Recognition of the NUDIX hydrolase YjhB by a minibinder

The binder covers a surface made of an exposed β-strand and its flanking loops on the ADP-ribose pyrophosphatase YjhB from Aestuariispira insulae. It is a minibinder of 79 residues.

Target sequence: MIMADGERFKLPASVFVMAREAGRVLLLRRNNTGWMDGHFSLPAGRIKGGETLVSAARRELEEETSLVAKESALFLAHVLHSRNEDGQEWTGYFFECSRFDGSPYLNEPNKHDRLGWYEADQYPSPLVPYVAQALSAIRCSQPFSAYGWAATG

Starting binder: LDPIYLFDRRTRSGRRERVRAQVFERRDRDGNPMIVMIVRGEDGSFLEQFPVSEQTREEAEREAIRQYREFDREVYGAQ

Modelled complex:
């Protein structure tokens, strides 16, 4: 069989963590990243090879905020299939987490310039648009959404 | 003693709350020093944190207060 690895469509994956405490969600403002700077997002990152999605979510939560969660406390709440304006596609896996140790700490101040607990009716503005969509979908118990596809019909 | 700054704010739901803000020296993930503003509720609960890059404690405090007031107006509409 001929291997066609260079010809296969590849779909990058990112994980996001919606940490919750007392009716609030943990958000970080992006800064100095070159993408959506000044927008609030969730703790997040691209997966690395050799790890599961839930392990990546746990890792990114700890790396960015110092919050420590067991994998058993991370529940997949939403999957978002995004297509960017340049046609690049990716999939986001949004985990919800209500049990964790520690207090939030701004671990990557060169990438984020604000961190806090925000009530769902008072999220800071602006949010990264696909994060805003995912947060809304989670509130409505929608397990899946597409972002950036509306023009394709 | 390090000063504690008090702000009154109104949430989008109309609820009034008072928050406490104070500047702290912390270390980042790599052990480098950084200065942060930490904002807490009256009950002591953590609410927000943001870094400041000014070189002296006094400069950092002024900049942190300026950034918080600017952000608070953008998010909550407080003056």

The target's strand runs from Asp113 to Tyr118, and the binder's fourth strand pairs with it. Residues numbered above 100 belong to the target, and the rest belong to the binder unless stated otherwise. Every structure and effect described here rests on computational prediction, not on measurement. Each variant is built on the best design so far, the incumbent, and its mutations are carried forward only if it takes that place.

1. Valine goes in place of Pro51, which lies on the binder's fourth strand against the target's Leu106, Pro109 and Asp113. The predicted affinity exceeds that of the starting design, and this variant becomes the incumbent. Val51 forms a backbone hydrogen bond with Asp113, and elsewhere Tyr76 meets Gln122. Proline has no amide hydrogen to donate, so removing it probably lets the strand pairing extend.

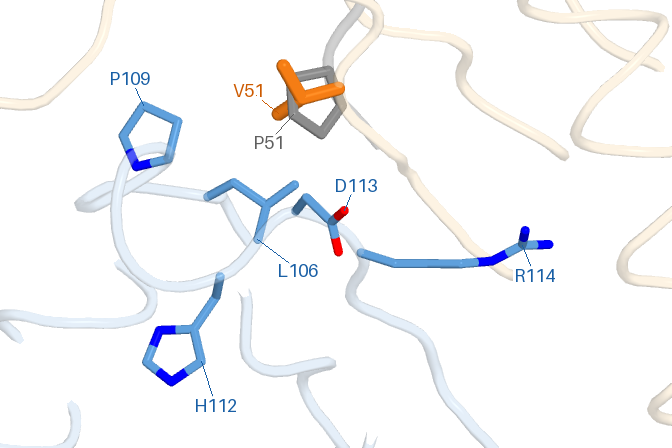
Valine in place of Pro51 near Leu106, Pro109 and Asp113, with the old side chain gray, the new one orange and target residues blue. These views use one predicted model apiece and draw its polar contacts as dashes; the discussion ignores those that don't recur across predictions.

2. Serine goes in place of Asp28, which rests on the target's Pro109, and phenylalanine in place of Gln49, whose side chain hydrogen-bonds to the backbone of Pro104 and Leu106. Together they make for a far worse binder in the prediction. No reliable binding arrangement emerges. A rigid ring may not fit where glutamine lies, although the serine could also be responsible.

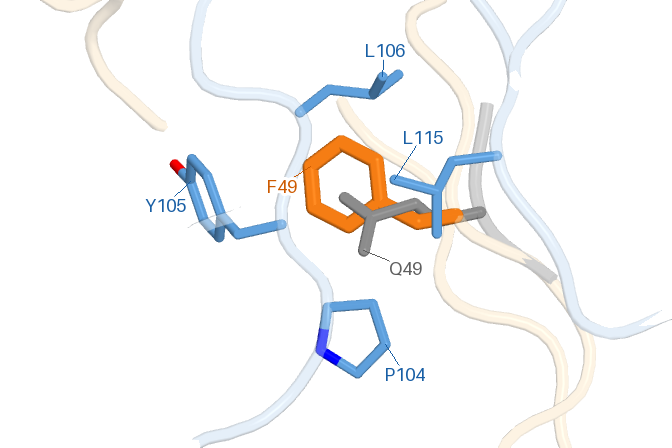
Phenylalanine in place of Gln49, with the target's Pro104, Tyr105, Leu106 and Leu115.

3. Tryptophan goes in place of Phe46, a loop residue nestled against the target's Pro104, Leu115 and Trp117, and glutamate in place of Phe50, which lies on Arg114. The variant is predicted to lose a great deal of affinity. Its position on the target is uncertain, so crowding by the larger ring and loss of the aromatic face at position 50 are only possible explanations.

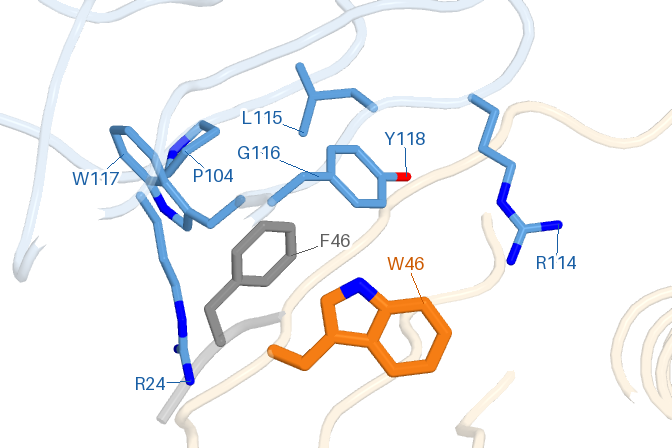
Tryptophan in place of Phe46, overlaid on the earlier design's pose, near the target's Pro104, Leu115 and Trp117.

4. Serine goes in place of Glu17, which only grazes the target's Gln122, and tyrosine in place of Leu47, whose backbone pairs with Trp117. The modelled complex seems about as tightly bound, and the incumbent stands. Ser17 makes no lasting contact, while Tyr47 keeps the backbone bond. A contact made through the main chain plausibly leaves some freedom in the side chain.

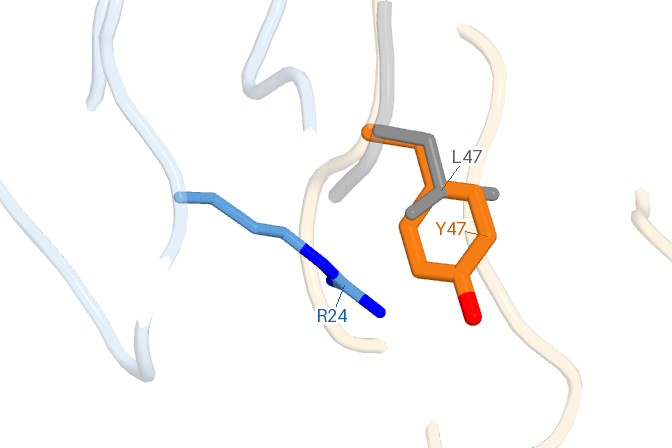
Tyrosine in place of Leu47, with the target's Arg24.

5. Isoleucine goes in place of Arg26, on the second strand against the target's Tyr105, and asparagine in place of Val75, on the helix against Pro124. These mutations give a predicted affinity that is essentially conserved. Both contacts persist, and Asn75 adds a hydrogen bond to the backbone of Ser125. That bond may do little more than replace bonds to water.

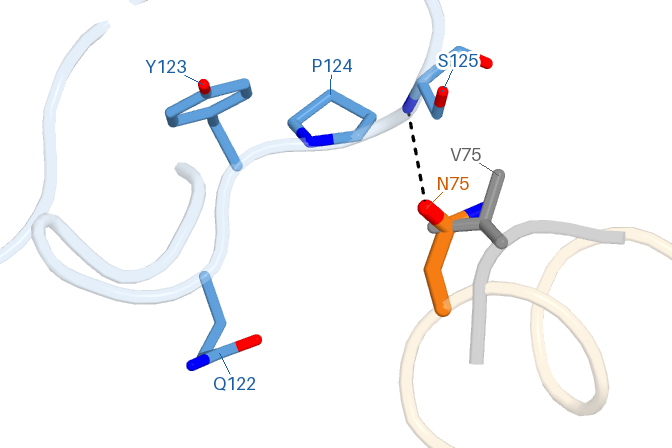
Asparagine in place of Val75, with the target's Gln122, Pro124 and Ser125.

6. Glutamine goes in place of Phe50, whose ring lies against the target's Arg114. The computed interaction is weakened. Gln50 still touches the arginine and even hydrogen-bonds to it. Since this is the only mutation, the ring itself appears to matter, perhaps by offering a broad face for packing and cation–π attraction.

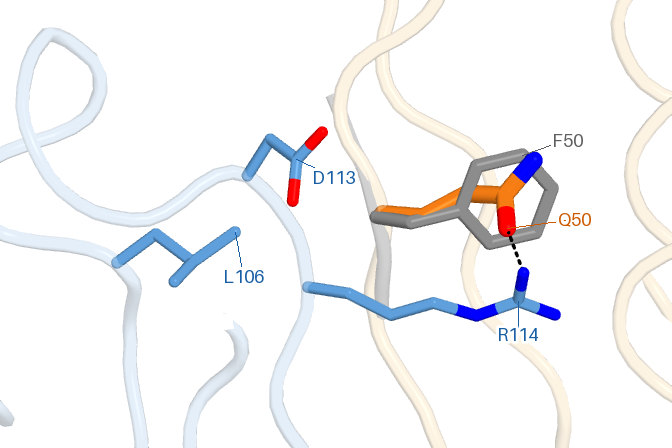
Glutamine in place of Phe50, with the target's Leu106, Asp113 and Arg114.

7. Phenylalanine goes in place of Arg27, a second-strand residue that brushes the target's Tyr105. The expected affinity roughly equals that of the incumbent. The ring makes equally scant contact, suggesting that this side chain contributes little to recognition.

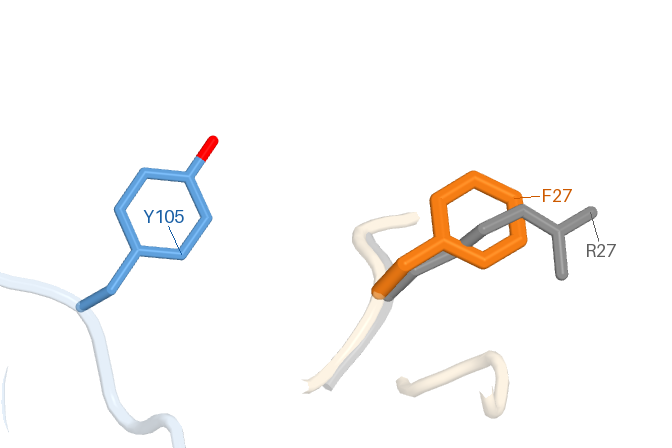
Phenylalanine in place of Arg27, with the target's Tyr105.

8. Alanine goes in place of Arg26, which leans on the target's Tyr105, with aspartate in place of Gln55 and glycine in place of Ala64, neither of which holds a contact. The combination makes for a better predicted binder and becomes the incumbent. Ala26 still touches Tyr105, and the other two remain off the interface. The contacts do not explain the gain, and no single mutation can claim it.

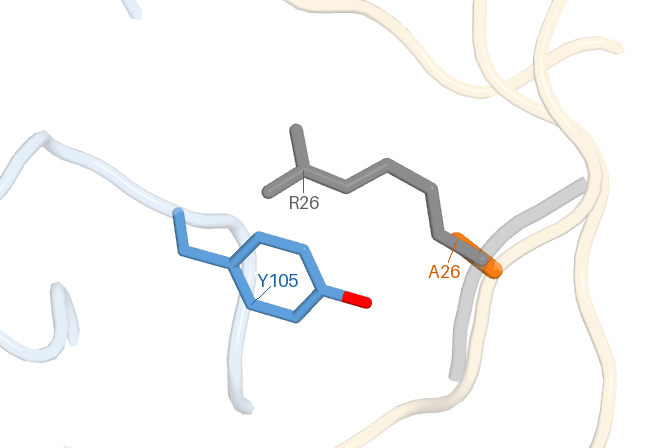
Alanine in place of Arg26, with the target's Tyr105.

9. Aspartate goes in place of Ser13, which skims the target's Gln122; tyrosine in place of Arg15, which forms a salt bridge with Glu119 but sits near the target's Arg24; and valine in place of Phe46. The variant loses affinity in the model. Asp13 and Tyr15 hold no contacts. Val46 touches Pro104 and gains a backbone bond to Trp117, but lacks the ring's packing against Leu115 and Trp117. The lost packing, the lost salt bridge or both could account for the decline.

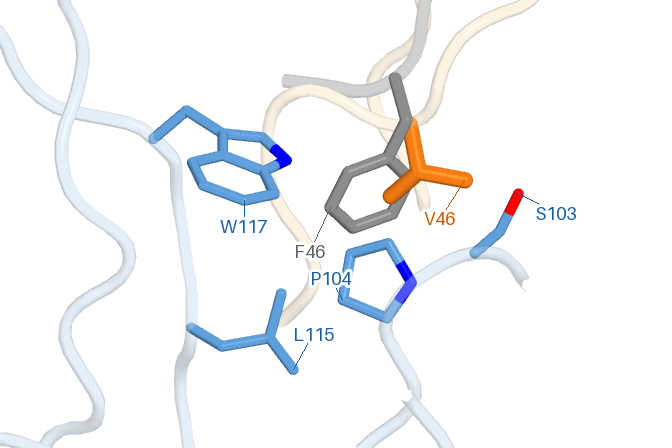
Valine in place of Phe46, with the target's Pro104, Leu115 and Trp117.

10. Alanine goes in place of Ser13, at the fringe near the target's Gln122, and threonine in place of Glu48, which forms a salt bridge with Arg114, lies over Gly116 and hydrogen-bonds to Tyr118. The predicted complex seems much more loosely bound. The binder shifts, Ala13 holds no contact, and Thr48 has only a hydrogen bond to the backbone of Leu115. A short, neutral side chain probably cannot replace glutamate's reach and charge.

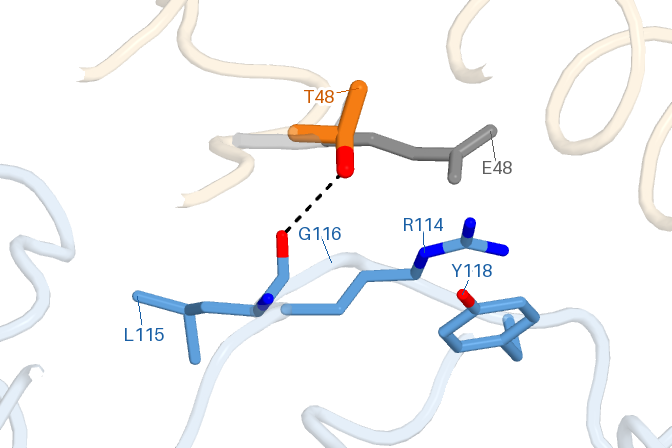
Threonine in place of Glu48, with the target's Arg114, Leu115, Gly116 and Tyr118.

11. Threonine goes in place of Ala26, beside the target's Tyr105, and tryptophan in place of Glu48, the partner of Arg114. The pair gives a computed affinity that is compromised. Thr26 hydrogen-bonds to Tyr105, while Trp48 covers Gly116 and Tyr118 and bonds to the backbone of Trp117. However, the salt bridge is gone, and Phe71 loses the target's Phe40 and Pro124. Bulk seems a poor substitute for charge here.

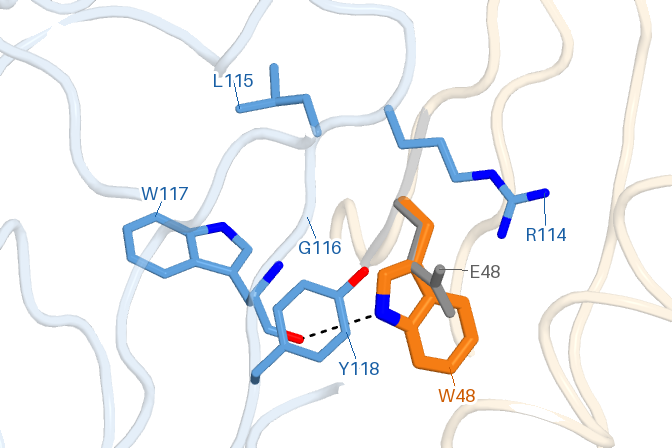
Tryptophan in place of Glu48, with the target's Arg114, Gly116, Trp117 and Tyr118.

12. Methionine goes in place of Gln49, which lies along the target's Tyr105 and Leu106 and hydrogen-bonds to the latter's backbone, and leucine in place of Tyr68, a helix residue just reaching Arg114. The predicted interaction is strengthened, making this the incumbent. Met49 gives up the side-chain bond but retains the packing and the backbone pairing with Leu115. Leu68 remains marginal, and Glu17 gains a salt bridge with the target's Arg24. A flexible, nonpolar chain may suit the Tyr105–Leu106 surface, though the two mutations cannot be separated.

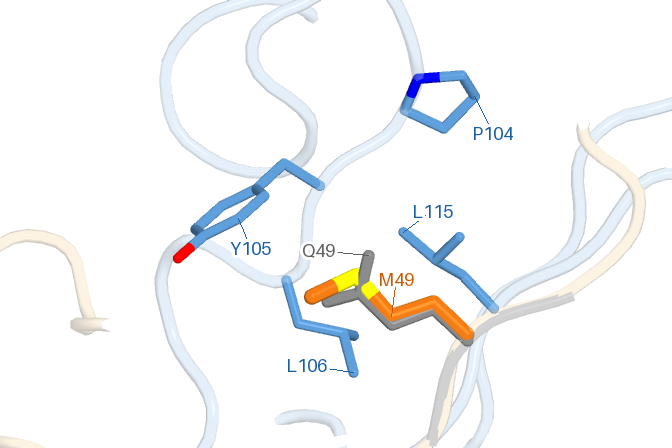
Methionine in place of Gln49, with the target's Pro104, Tyr105, Leu106 and Leu115.

13. Tyrosine goes in place of Met34, on the third strand against the target's Tyr105 and Pro109; glutamine returns in place of Met49; and valine goes in place of Phe71, which spans the target's Phe40, Arg114, Tyr118 and Pro124. The modelled affinity trails that of the incumbent. Tyr34 and Gln49 both hydrogen-bond to the target's loop backbone, but Val71 reaches only Arg114. The new bonds may fail to repay the lost nonpolar contact, although all three mutations could contribute.

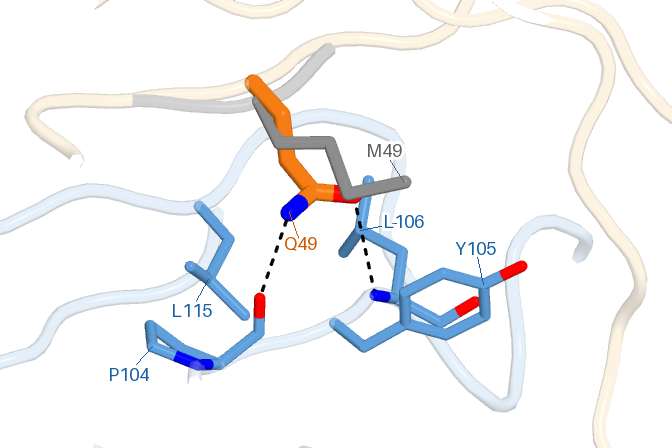
Glutamine in place of Met49, with the target's Pro104, Tyr105, Leu106 and Leu115.

14. Tyrosine goes in place of Arg12, a loop residue hydrogen-bonded to the backbone of the target's Asp121 and Tyr123, and arginine in place of Phe50, over Arg114. They make for a much worse binder by prediction. Tyr12 lies against Tyr118 and Pro124 without those bonds. Arg50 brings positive charge next to Arg114, which loses its salt bridge with Glu48. Repulsion is a likely contributor, alongside the lost loop bonds.

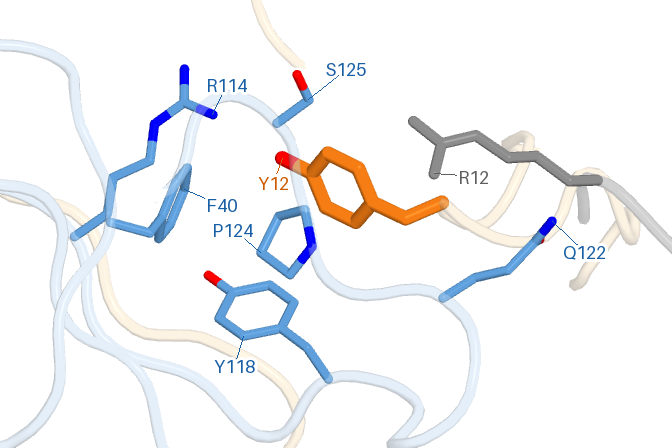
Tyrosine in place of Arg12, with the old binder overlaid on the new pose, near the target's Tyr118, Gln122 and Pro124.

15. Aspartate goes in place of Thr56, in a loop, and valine in place of Ile65, in the helix; neither original residue has a steady contact with the target. The variant is predicted to gain affinity and becomes the incumbent. Both positions stay off the interface, while Arg12 gains a backbone hydrogen bond to Gln122. Any effect is presumably indirect, and the contacts leave its cause open.

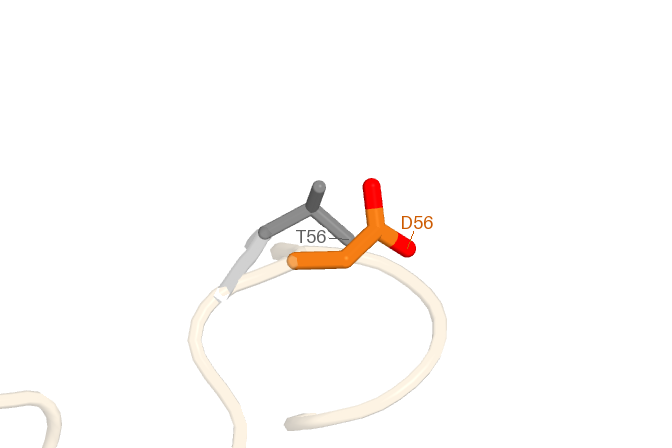
Aspartate in place of Thr56, with no target residue close enough to be drawn.

16. Threonine goes in place of Glu17, which pairs with the target's Arg24 but lies near the like-charged Glu119, and lysine in place of Arg29, a loop residue bonded to the backbone of Asn107 and paired with Glu108. The computed complex seems about as tightly bound. Both salt bridges disappear, although Lys29 keeps the backbone bond and the packing. These charge pairs appear dispensable, perhaps partly because a repulsion is removed too.

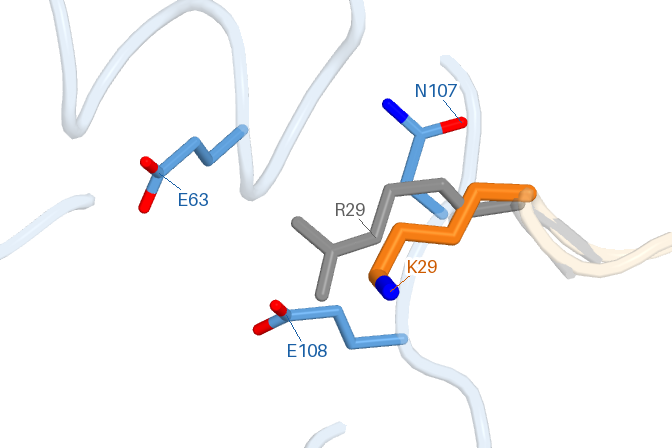
Lysine in place of Arg29, with the target's Glu63, Asn107 and Glu108.

17. Glutamine goes in place of Arg29, beside the target's Asn107 and Glu108, and alanine in place of Glu48, which contacts Arg114, Gly116 and Tyr118. The expected affinity is compromised. Gln29 touches only Asn107, Ala48 scarcely reaches the target's strand, and Arg12 loses its hold on Asp121 and Gln122. Glu74 now pairs with Arg114, but apparently does not make up for these losses.

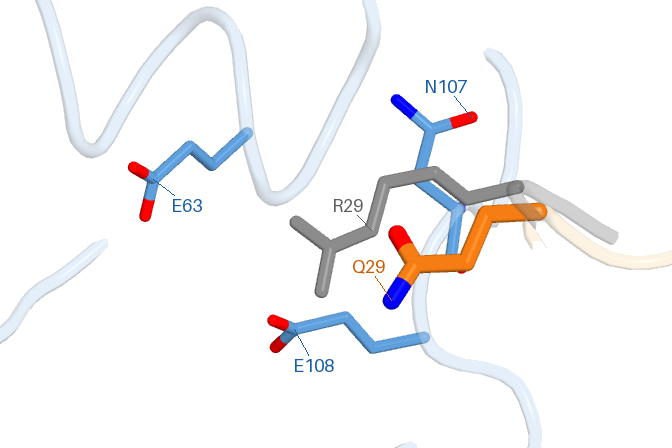
Glutamine in place of Arg29, with the target's Glu63, Asn107 and Glu108.

18. Isoleucine goes in place of Glu48, which pairs with the target's Arg114 and covers Gly116 and Tyr118. The predicted interaction is greatly weakened. Ile48 merely rests against Arg114, and Arg15 loses its salt bridge with Glu119. This lone mutation isolates the importance of position 48. Isoleucine and threonine, both branched near the backbone, accompany larger losses than alanine or tryptophan, so poor shape may compound the missing charge.

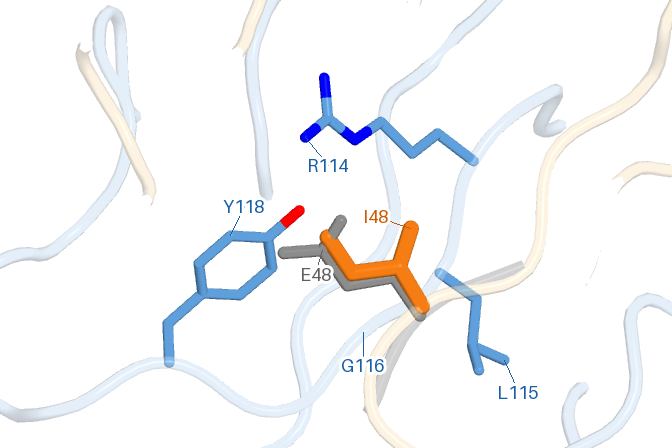
Isoleucine in place of Glu48, with the target's Arg114, Leu115, Gly116 and Tyr118.

19. Asparagine goes in place of Ala26, now in faint contact with the target's Tyr105, and leucine in place of Phe46, which sits against Pro104, Leu115 and Trp117. The predicted affinity trails that of the incumbent. Asn26 packs against Tyr105, but Leu46 reaches only Pro104, and Arg29 loses its backbone bond to Asn107. As with valine, an aliphatic side chain seems to underfill this site, although the asparagine may share responsibility.

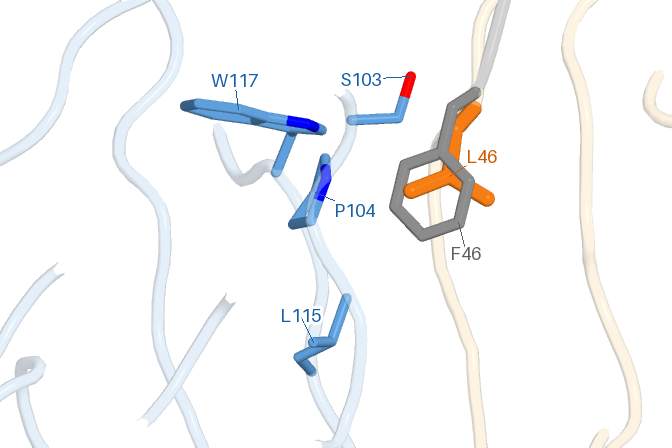
Leucine in place of Phe46, with the target's Pro104, Leu115 and Trp117.

The best design overall is variant 15, which carries Ala26, Met49, Val51, Asp55, Asp56, Gly64, Val65 and Leu68. Its interface is modelled with confidence, and it is predicted to bind far better than the starting design.

Final binder: LDPIYLFDRRTRSGRRERVRAQVFEARDRDGNPMIVMIVRGEDGSFLEMFVVSEDDREEAEREGVRQLREFDREVYGAQ

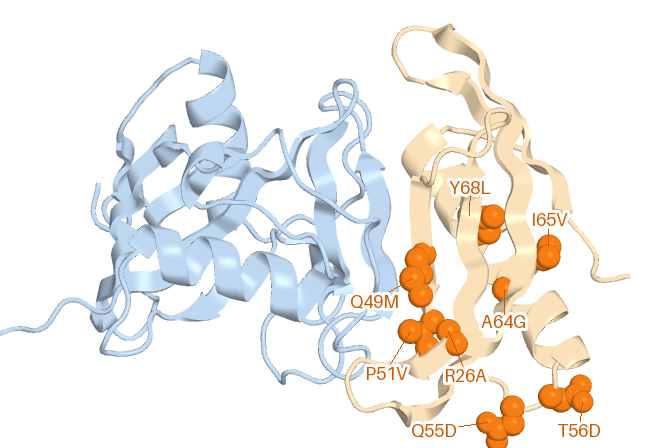
The whole final complex, with the target pale blue, the binder pale orange and side chains that differ from the start as orange spheres.

The predictions favor a binder that pairs its backbone with the target's Trp117, Leu115 and Asp113 through positions 47, 49 and 51, with valine preferred to proline at 51. Single mutations support glutamate at 48 and phenylalanine at 50, both engaging Arg114. Combined mutations suggest phenylalanine at 46 against Pro104, Leu115 and Trp117, flexible methionine at 49 along Tyr105 and Leu106, a broad ring at 71, and arginine at 12 to bond with the loop around Asp121. The side chains at 17, 27, 47 and 75 appear more forgiving.

The predictions disfavor neutral and especially β-branched residues at 48, polar or charged residues at 50, and probably a rigid ring at 49 or a smaller or larger residue at 46. They also give little reason to trade close packing for an additional side-chain hydrogen bond.